# Minibinder variants against a universal stress protein

The site on this universal stress protein from Betaproteobacteria poses a mixed chemical problem. A largely hydrophobic strand lies among helices and loops that carry both positive and negative charges, so a binder has to cover nonpolar surface without stranding the polar groups around it. All structures and binding outcomes here are computed predictions, and none has been measured in an experiment.

Target sequence: MYQKIFVAIDDSPTSQKALDEAIQLAKTSNAALCIAHAADESLLAQHGMGLGSYIDVDRTKQAIRDSSQALLDNAGKLAAAAGVNTETRLLEATDLRVAEQIAHGAEAFGADLIIVGTHGRRGFARLLVGSVAENLVRIAHTSLLMVRL

Starting minibinder, 69 residues: ELLRIMREIAESGRPAYLSFDRRTGRYRVRELPSDSEEDFQRGLEIMKRYLEEHPEEELIVYLRPRRRR

Each mutant is made from the baseline, meaning the best design so far, and is compared with it. Changes are always in the binder.

## 1. L59F

L59F is a poorer predicted binder, and the baseline stays. L59, in the binder's third strand, rests against target E21, L145 and V147. The mutant cannot be placed on the target with confidence, so its contacts are unknown, but a rigid phenyl ring may be too bulky for this spot.

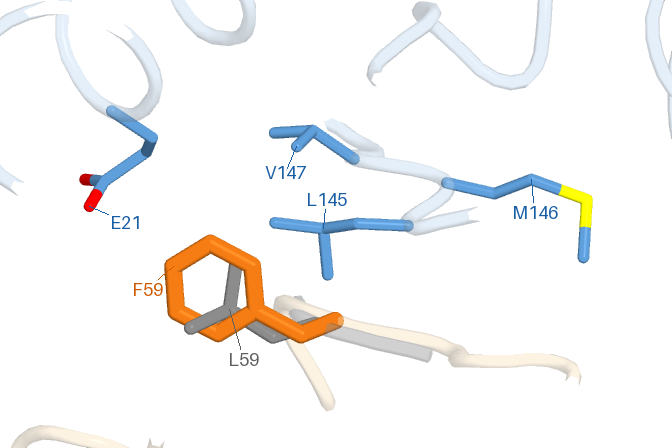
L59F beside target E21, L145, M146 and V147, with the old side chain gray, the new one orange and target residues blue. Dashes in these pictures mark polar contacts in a single prediction; the discussion ignores those that don't recur across predictions.

## 2. F40Y and R64T

With F40Y and R64T, the design is predicted to bind far worse, and neither change is kept. F40, in the binder's second helix, covers target V137 and R138. Binder loop residue R64 hydrogen-bonds to the target backbone at V137 and A140 and lies along H141 and T142. Threonine probably cannot reach as far, but the mutant has no reliable pose, and either change could be responsible.

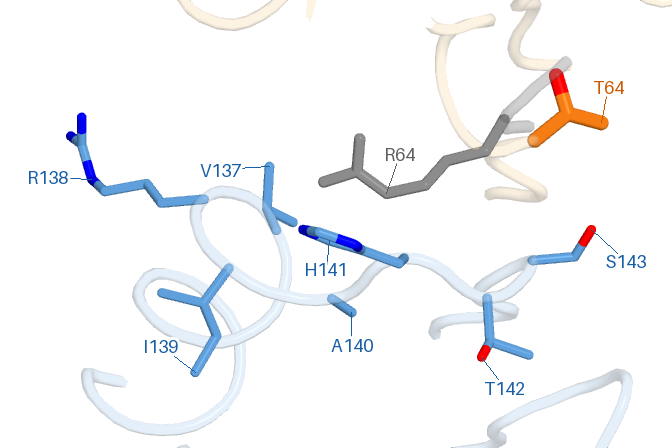
R64T beside the target stretch from V137 to S143.

## 3. M6L and R22L

The predicted effect of M6L with R22L is negative, so both are dropped. M6, in the binder's first helix, touches target Y2 and L113, while binder loop residue R22 forms a salt bridge with target E21. Leucine cannot supply that charge, and its branching may fit less well than flexible methionine. The mutant's placement is too uncertain to confirm either idea.

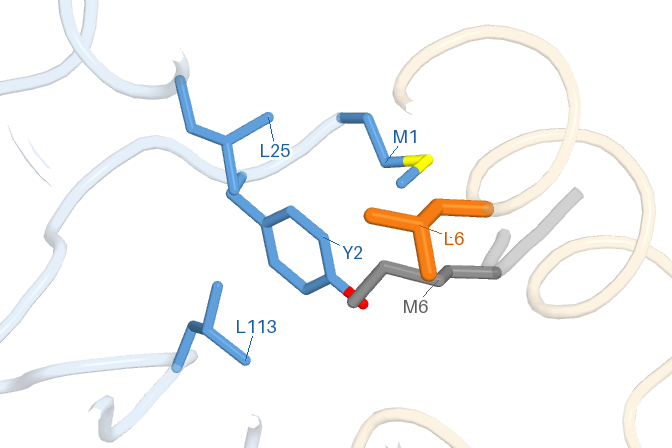
M6L among target M1, Y2, L25 and L113.

## 4. L63I

L63I is predicted to bind better and becomes the baseline. In the binder's third strand, leucine only grazes target Y2 and S143, and isoleucine grazes S143 alone. These contacts do not explain the gain. One possibility is that isoleucine, whose β-branched side chain favors extended backbone, steadies the strand that pairs with the target.

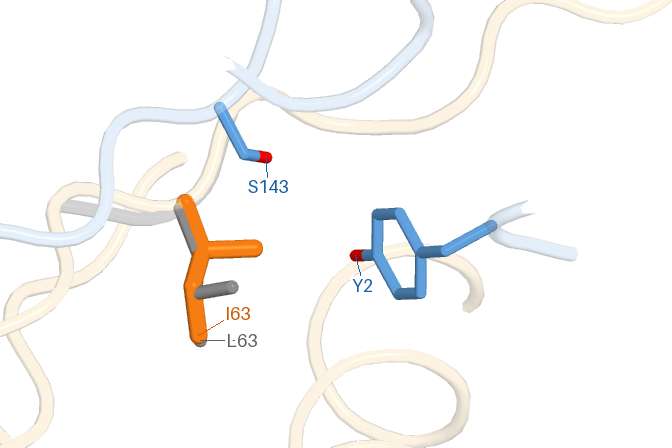
L63I near target Y2 and S143.

## 5. P55V and R64L

Combining P55V with R64L gives a much poorer predicted binder, which is set aside. Binder loop residue P55 has only slight contact with target R148, whereas R64 hydrogen-bonds to the target backbone at V137, A140 and T142. No dependable pose emerges for the mutant. Leucine's side chain cannot donate such bonds, and the two R64 replacements suggest that arginine matters, although neither is tested alone.

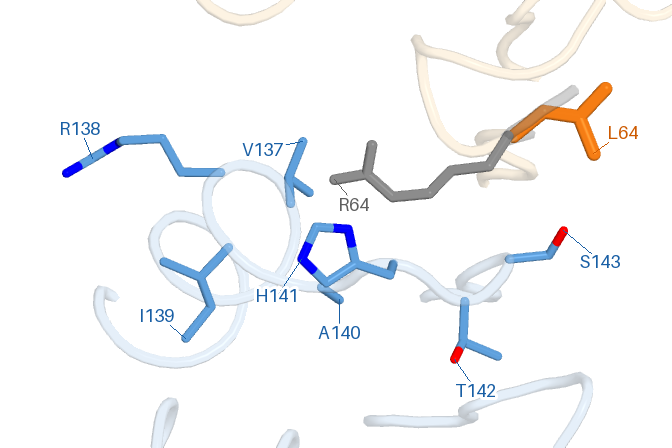
R64L alongside target residues V137 through S143.

## 6. E58Q and I63H

The mutant carrying E58Q and I63H is far inferior by the score, so the baseline holds. Binder loop residue E58 forms a salt bridge with target K17. Glutamine loses it and lies against target L149, while keeping the backbone bond to R148. Binder H63 gains a hydrogen bond to target S143. The cost could come from the lost charge pair, from removing the strand-favoring isoleucine, or from both.

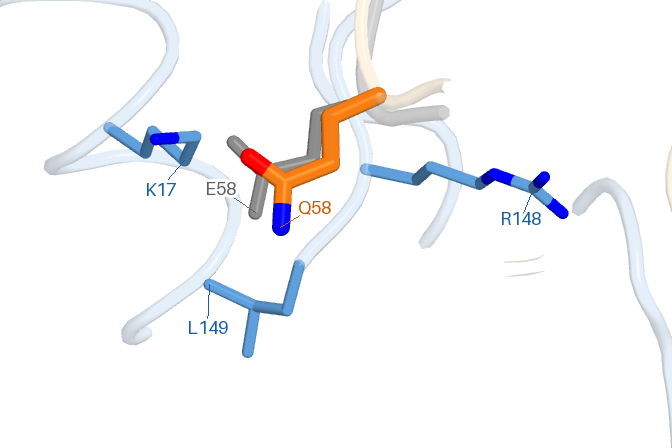
E58Q with target K17, R148 and L149.

## 7. Y17M and F40R

Y17M together with F40R yields a better predicted binder, and both changes carry forward. Position 17, in the binder's first strand, stays peripheral: tyrosine brushes target V137, and methionine brushes M146.

Binder R40 keeps phenylalanine's contact with target V137 and R138 and adds hydrogen bonds to the backbone of V137, R138 and A140. Nearby, binder R64 gives up its bond to target A140 and gains one to H141. Arginine plausibly suits the end of this target helix, where backbone carbonyls are available, but its effect is not separated from that of Y17M.

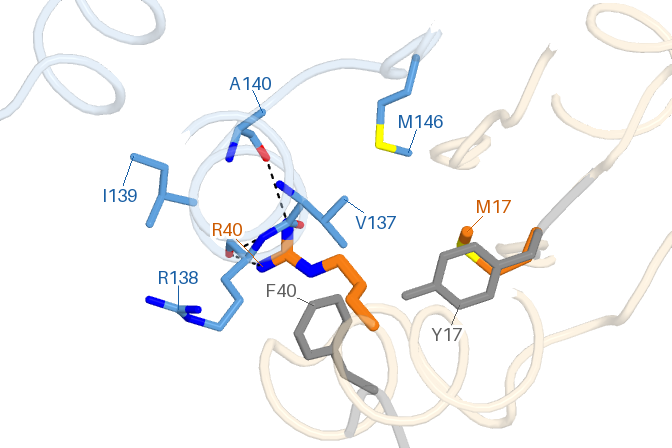
F40R and Y17M with target V137 to A140 and M146.

## 8. Q41W and V61Y

Q41W with V61Y has a strongly negative predicted effect, and both are discarded. Q41, in the binder's second helix, hydrogen-bonds to target E134 and touches R138, while tryptophan finds no lasting contact. In the third strand, binder Y61 meets target L145 as valine does. Binder L3 also loses target Y2 and L25, and binder M6 loses L113, suggesting that the added bulk displaces the first helix.

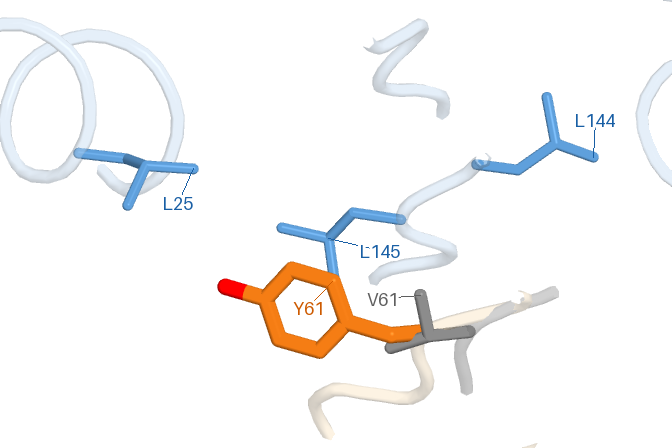
V61Y next to target L25, L144 and L145.

## 9. L51I

L51I is predicted to bind about as well as the baseline, which keeps leucine. This second-helix residue lies against target R148. Isoleucine preserves that contact, adds target L128 and bonds to R148 through its backbone. Elsewhere, binder R40 loses its bonds to target V137 and A140. The site appears to tolerate a different aliphatic shape of the same size.

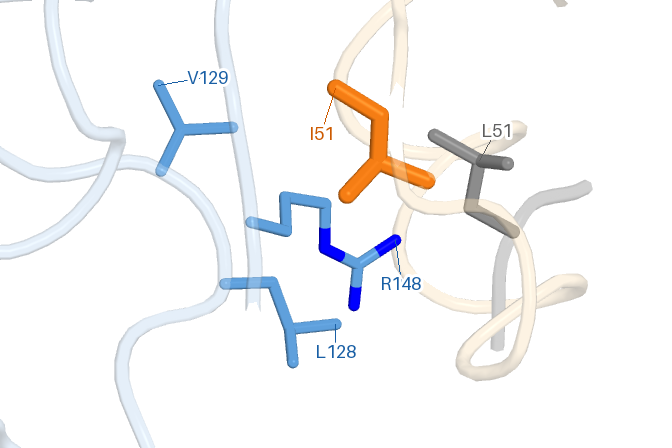
L51I near target L128, V129 and R148.

## 10. R22E and E45K

Reversing two charges with R22E and E45K makes a poorer predicted binder, and the baseline is unchanged. At binder position 22, a salt bridge to target E21 becomes a close approach of two negative charges. In the second helix, E45K removes a similar repulsion with target E134, but the lysine gains no consistent partner. The penalty near E21 may outweigh any relief near E134.

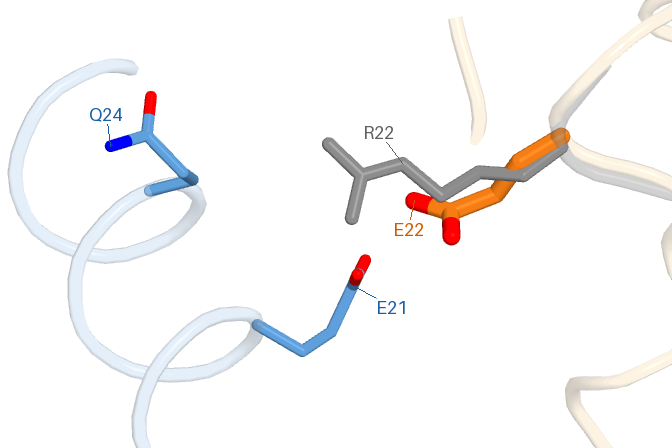
R22E facing target E21 and Q24.

## 11. R22D and L51Y

The R22D and L51Y mutant is predicted to bind much worse and is not retained. Binder D22 loses the salt bridge to target E21. Binder Y51 keeps target R148, extends over T118, L127, L128 and V129, and hydrogen-bonds to T118, while binder K48 loses its contact with L128. A wider footprint at one position thus need not mean a better design. The missing charge pair, the bulky ring or both may be at fault.

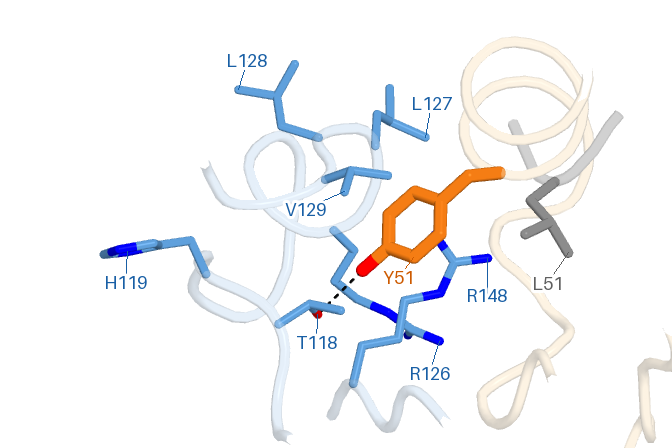
L51Y among target T118, H119, R126 to V129 and R148.

## 12. R40I and Q41R

The predicted effect of R40I with Q41R is roughly neutral, so R40 and Q41 stay. Binder I40 touches only target V137, without arginine's bonds to the backbone. Binder R41 loses glutamine's contacts with target E134 and R138. Meanwhile, binder I60 gains contact with target R148, and binder Y62 with V137. Nonpolar packing may compensate, and the hydrogen bonds of R40 appear dispensable in this combination.

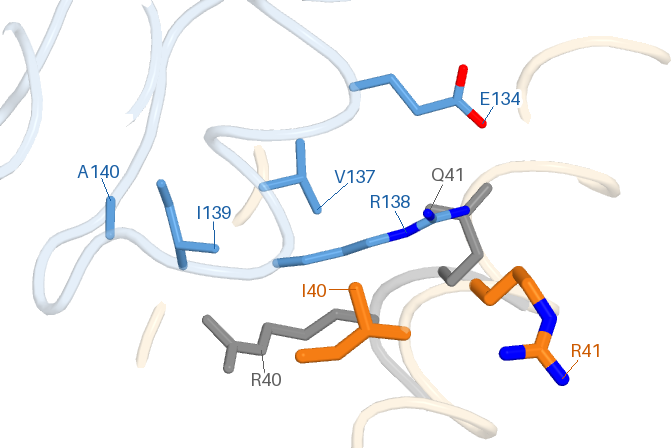
R40I and Q41R with target E134 and V137 to A140.

## 13. M6A and E58D

M6A paired with E58D is inferior by the score, and neither is adopted. Binder A6 still touches target Y2 but no longer reaches L113, which binder L3 now contacts. Binder D58 retains both the salt bridge to target K17 and the backbone bond to R148. Reduced hydrophobic coverage at position 6 seems the likelier cause, though the shorter acid may contribute.

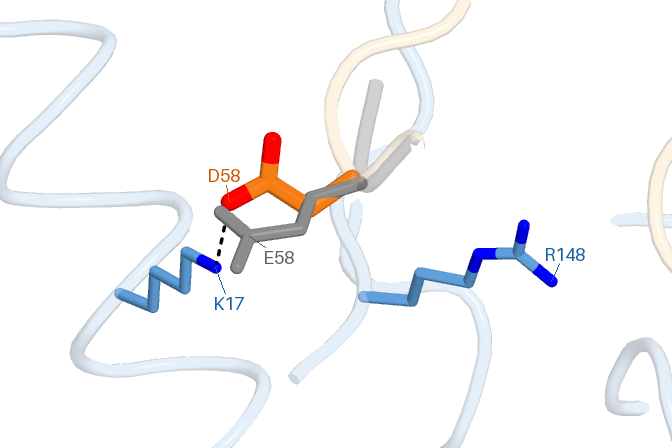
E58D with target K17 and R148.

## 14. I63L

Restoring leucine with I63L gives a poorer predicted binder, so isoleucine remains. Both side chains make only glancing contact with target Y2 and S143. Elsewhere, binder R40 loses its bond to target A140, and binder R66 loses contact with target M1. The result agrees with mutant 4 and again suggests an indirect effect through the strand's conformation.

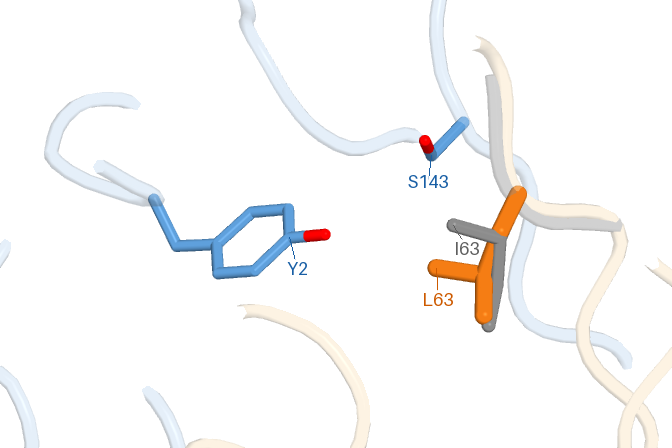
I63L near target Y2 and S143.

## 15. L3R

L3R has a negative predicted effect and is dropped. L3, in the binder's first helix, sits against target Y2 and L25. Arginine keeps L25 but trades Y2 for target T28 and S29, and binder R7 also loses Y2. A compact hydrophobic side chain probably covers this nonpolar patch better than a long charged one.

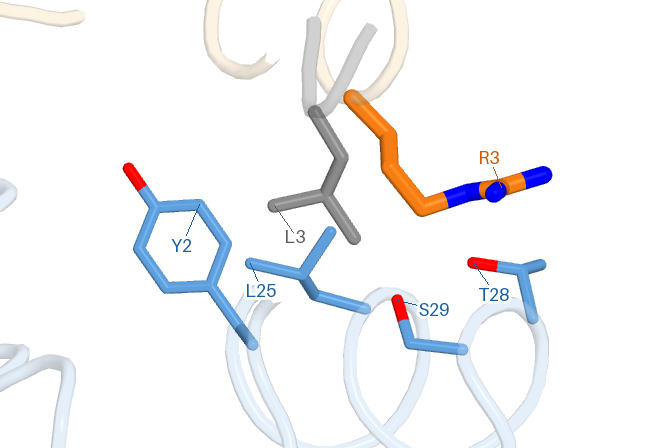
L3R among target Y2, L25, T28 and S29.

## 16. L51H

L51H is predicted to bind far worse, leaving the baseline in place. Where leucine rests on target R148, histidine only skims L128 and R148. The backbones of binder H54 and E57 lose their hydrogen bonds to R148, and binder L59 loses target L145. An aliphatic residue at position 51 may help hold the target arginine where the binder's loop can engage it.

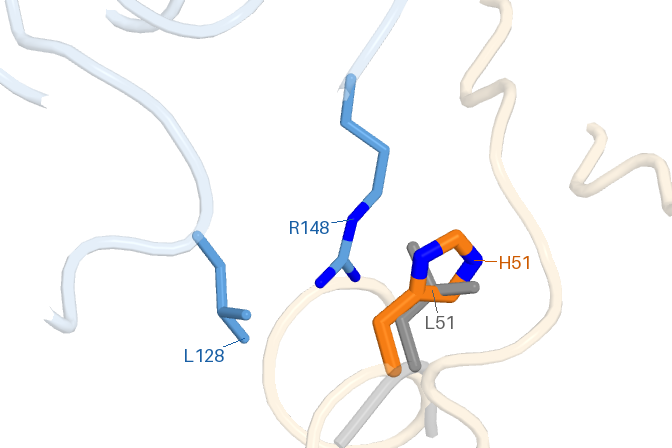
L51H beside target L128 and R148.

## 17. L59Q and Y62H

L59Q with Y62H produces a far poorer predicted binder, and both third-strand changes are rejected. Leucine's close fit against target E21, L145 and V147 gives way to marginal contacts from glutamine. Binder H62 keeps tyrosine's backbone bond to target L144. A polar amide against nonpolar strand residues is a plausible cause, though Y62H is not ruled out.

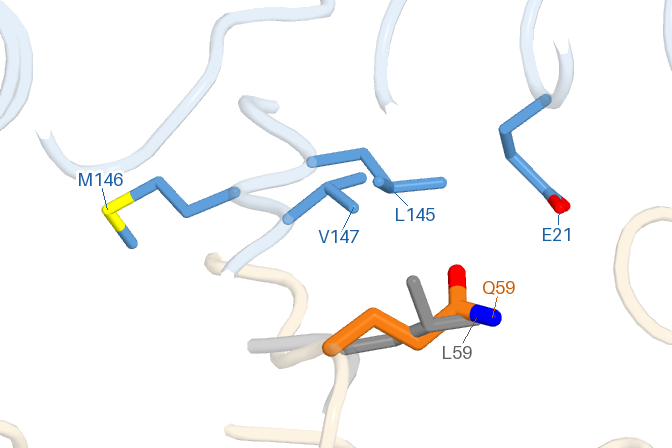
L59Q with target E21, L145, M146 and V147.

## 18. E37S and M47F

The mutant with E37S and M47F is superior by the score and becomes the baseline. Both changes lie in the binder's second helix. S37 keeps glutamate's contact with target R138 and adds a hydrogen bond to its backbone, which may suit a short polar side chain. Neither methionine nor phenylalanine at position 47 contacts the target consistently here, so any effect may come through the binder's own packing. Binder I60 gains contact with target R148, and binder Y62 with L144. Neither change can be credited alone.

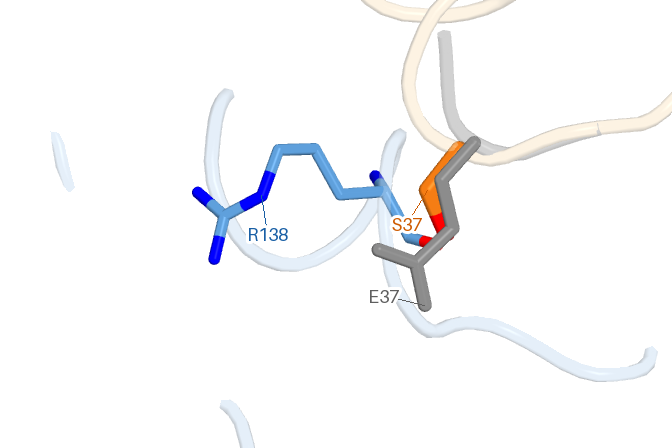
E37S next to target R138.

## The resulting design

The best design overall is mutant 18, which carries Y17M, E37S, F40R, M47F and L63I. It is predicted to bind far better than the start, and its interface is modelled with confidence.

Final sequence: ELLRIMREIAESGRPAMLSFDRRTGRYRVRELPSDSSEDRQRGLEIFKRYLEEHPEEELIVYIRPRRRR

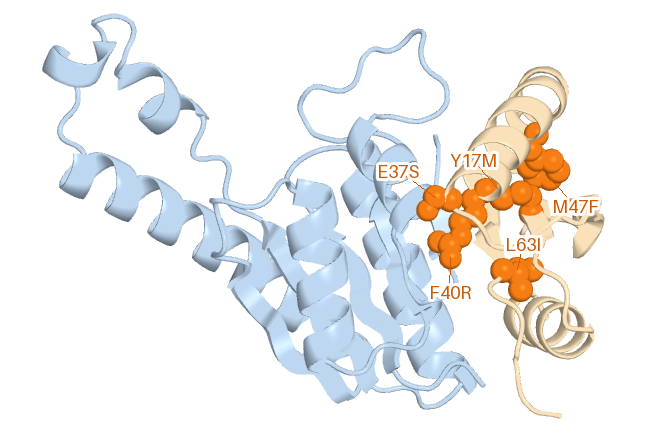
The whole final complex, with the target pale blue, the binder pale orange and side chains that differ from the start as orange spheres.

## What this target wants from a binder

The predictions favor a strand that pairs with the target's backbone, joining binder E58, I60 and Y62 to target R148, M146 and L144. Along it, they favor an acid at 58 for target K17, modest aliphatic side chains at 59 and 61, and isoleucine over leucine at 63.

Around that strand, the preferred designs cover target Y2, L25 and L113 with hydrophobic binder L3 and M6, and pair binder R22 with target E21. Leucine or isoleucine at binder position 51 supports target R148. Binder S37, R40 and R64 hydrogen-bond to the target backbone between V137 and H141, although isoleucine at 40 is tolerated alongside Q41R.

Single changes argue against arginine at binder position 3, histidine at 51 and phenylalanine at 59. With less certainty, paired changes argue against replacing R22 or R64, shortening M6, neutralizing E58, making position 59 polar, or placing large aromatic rings at 41, 51 or 61.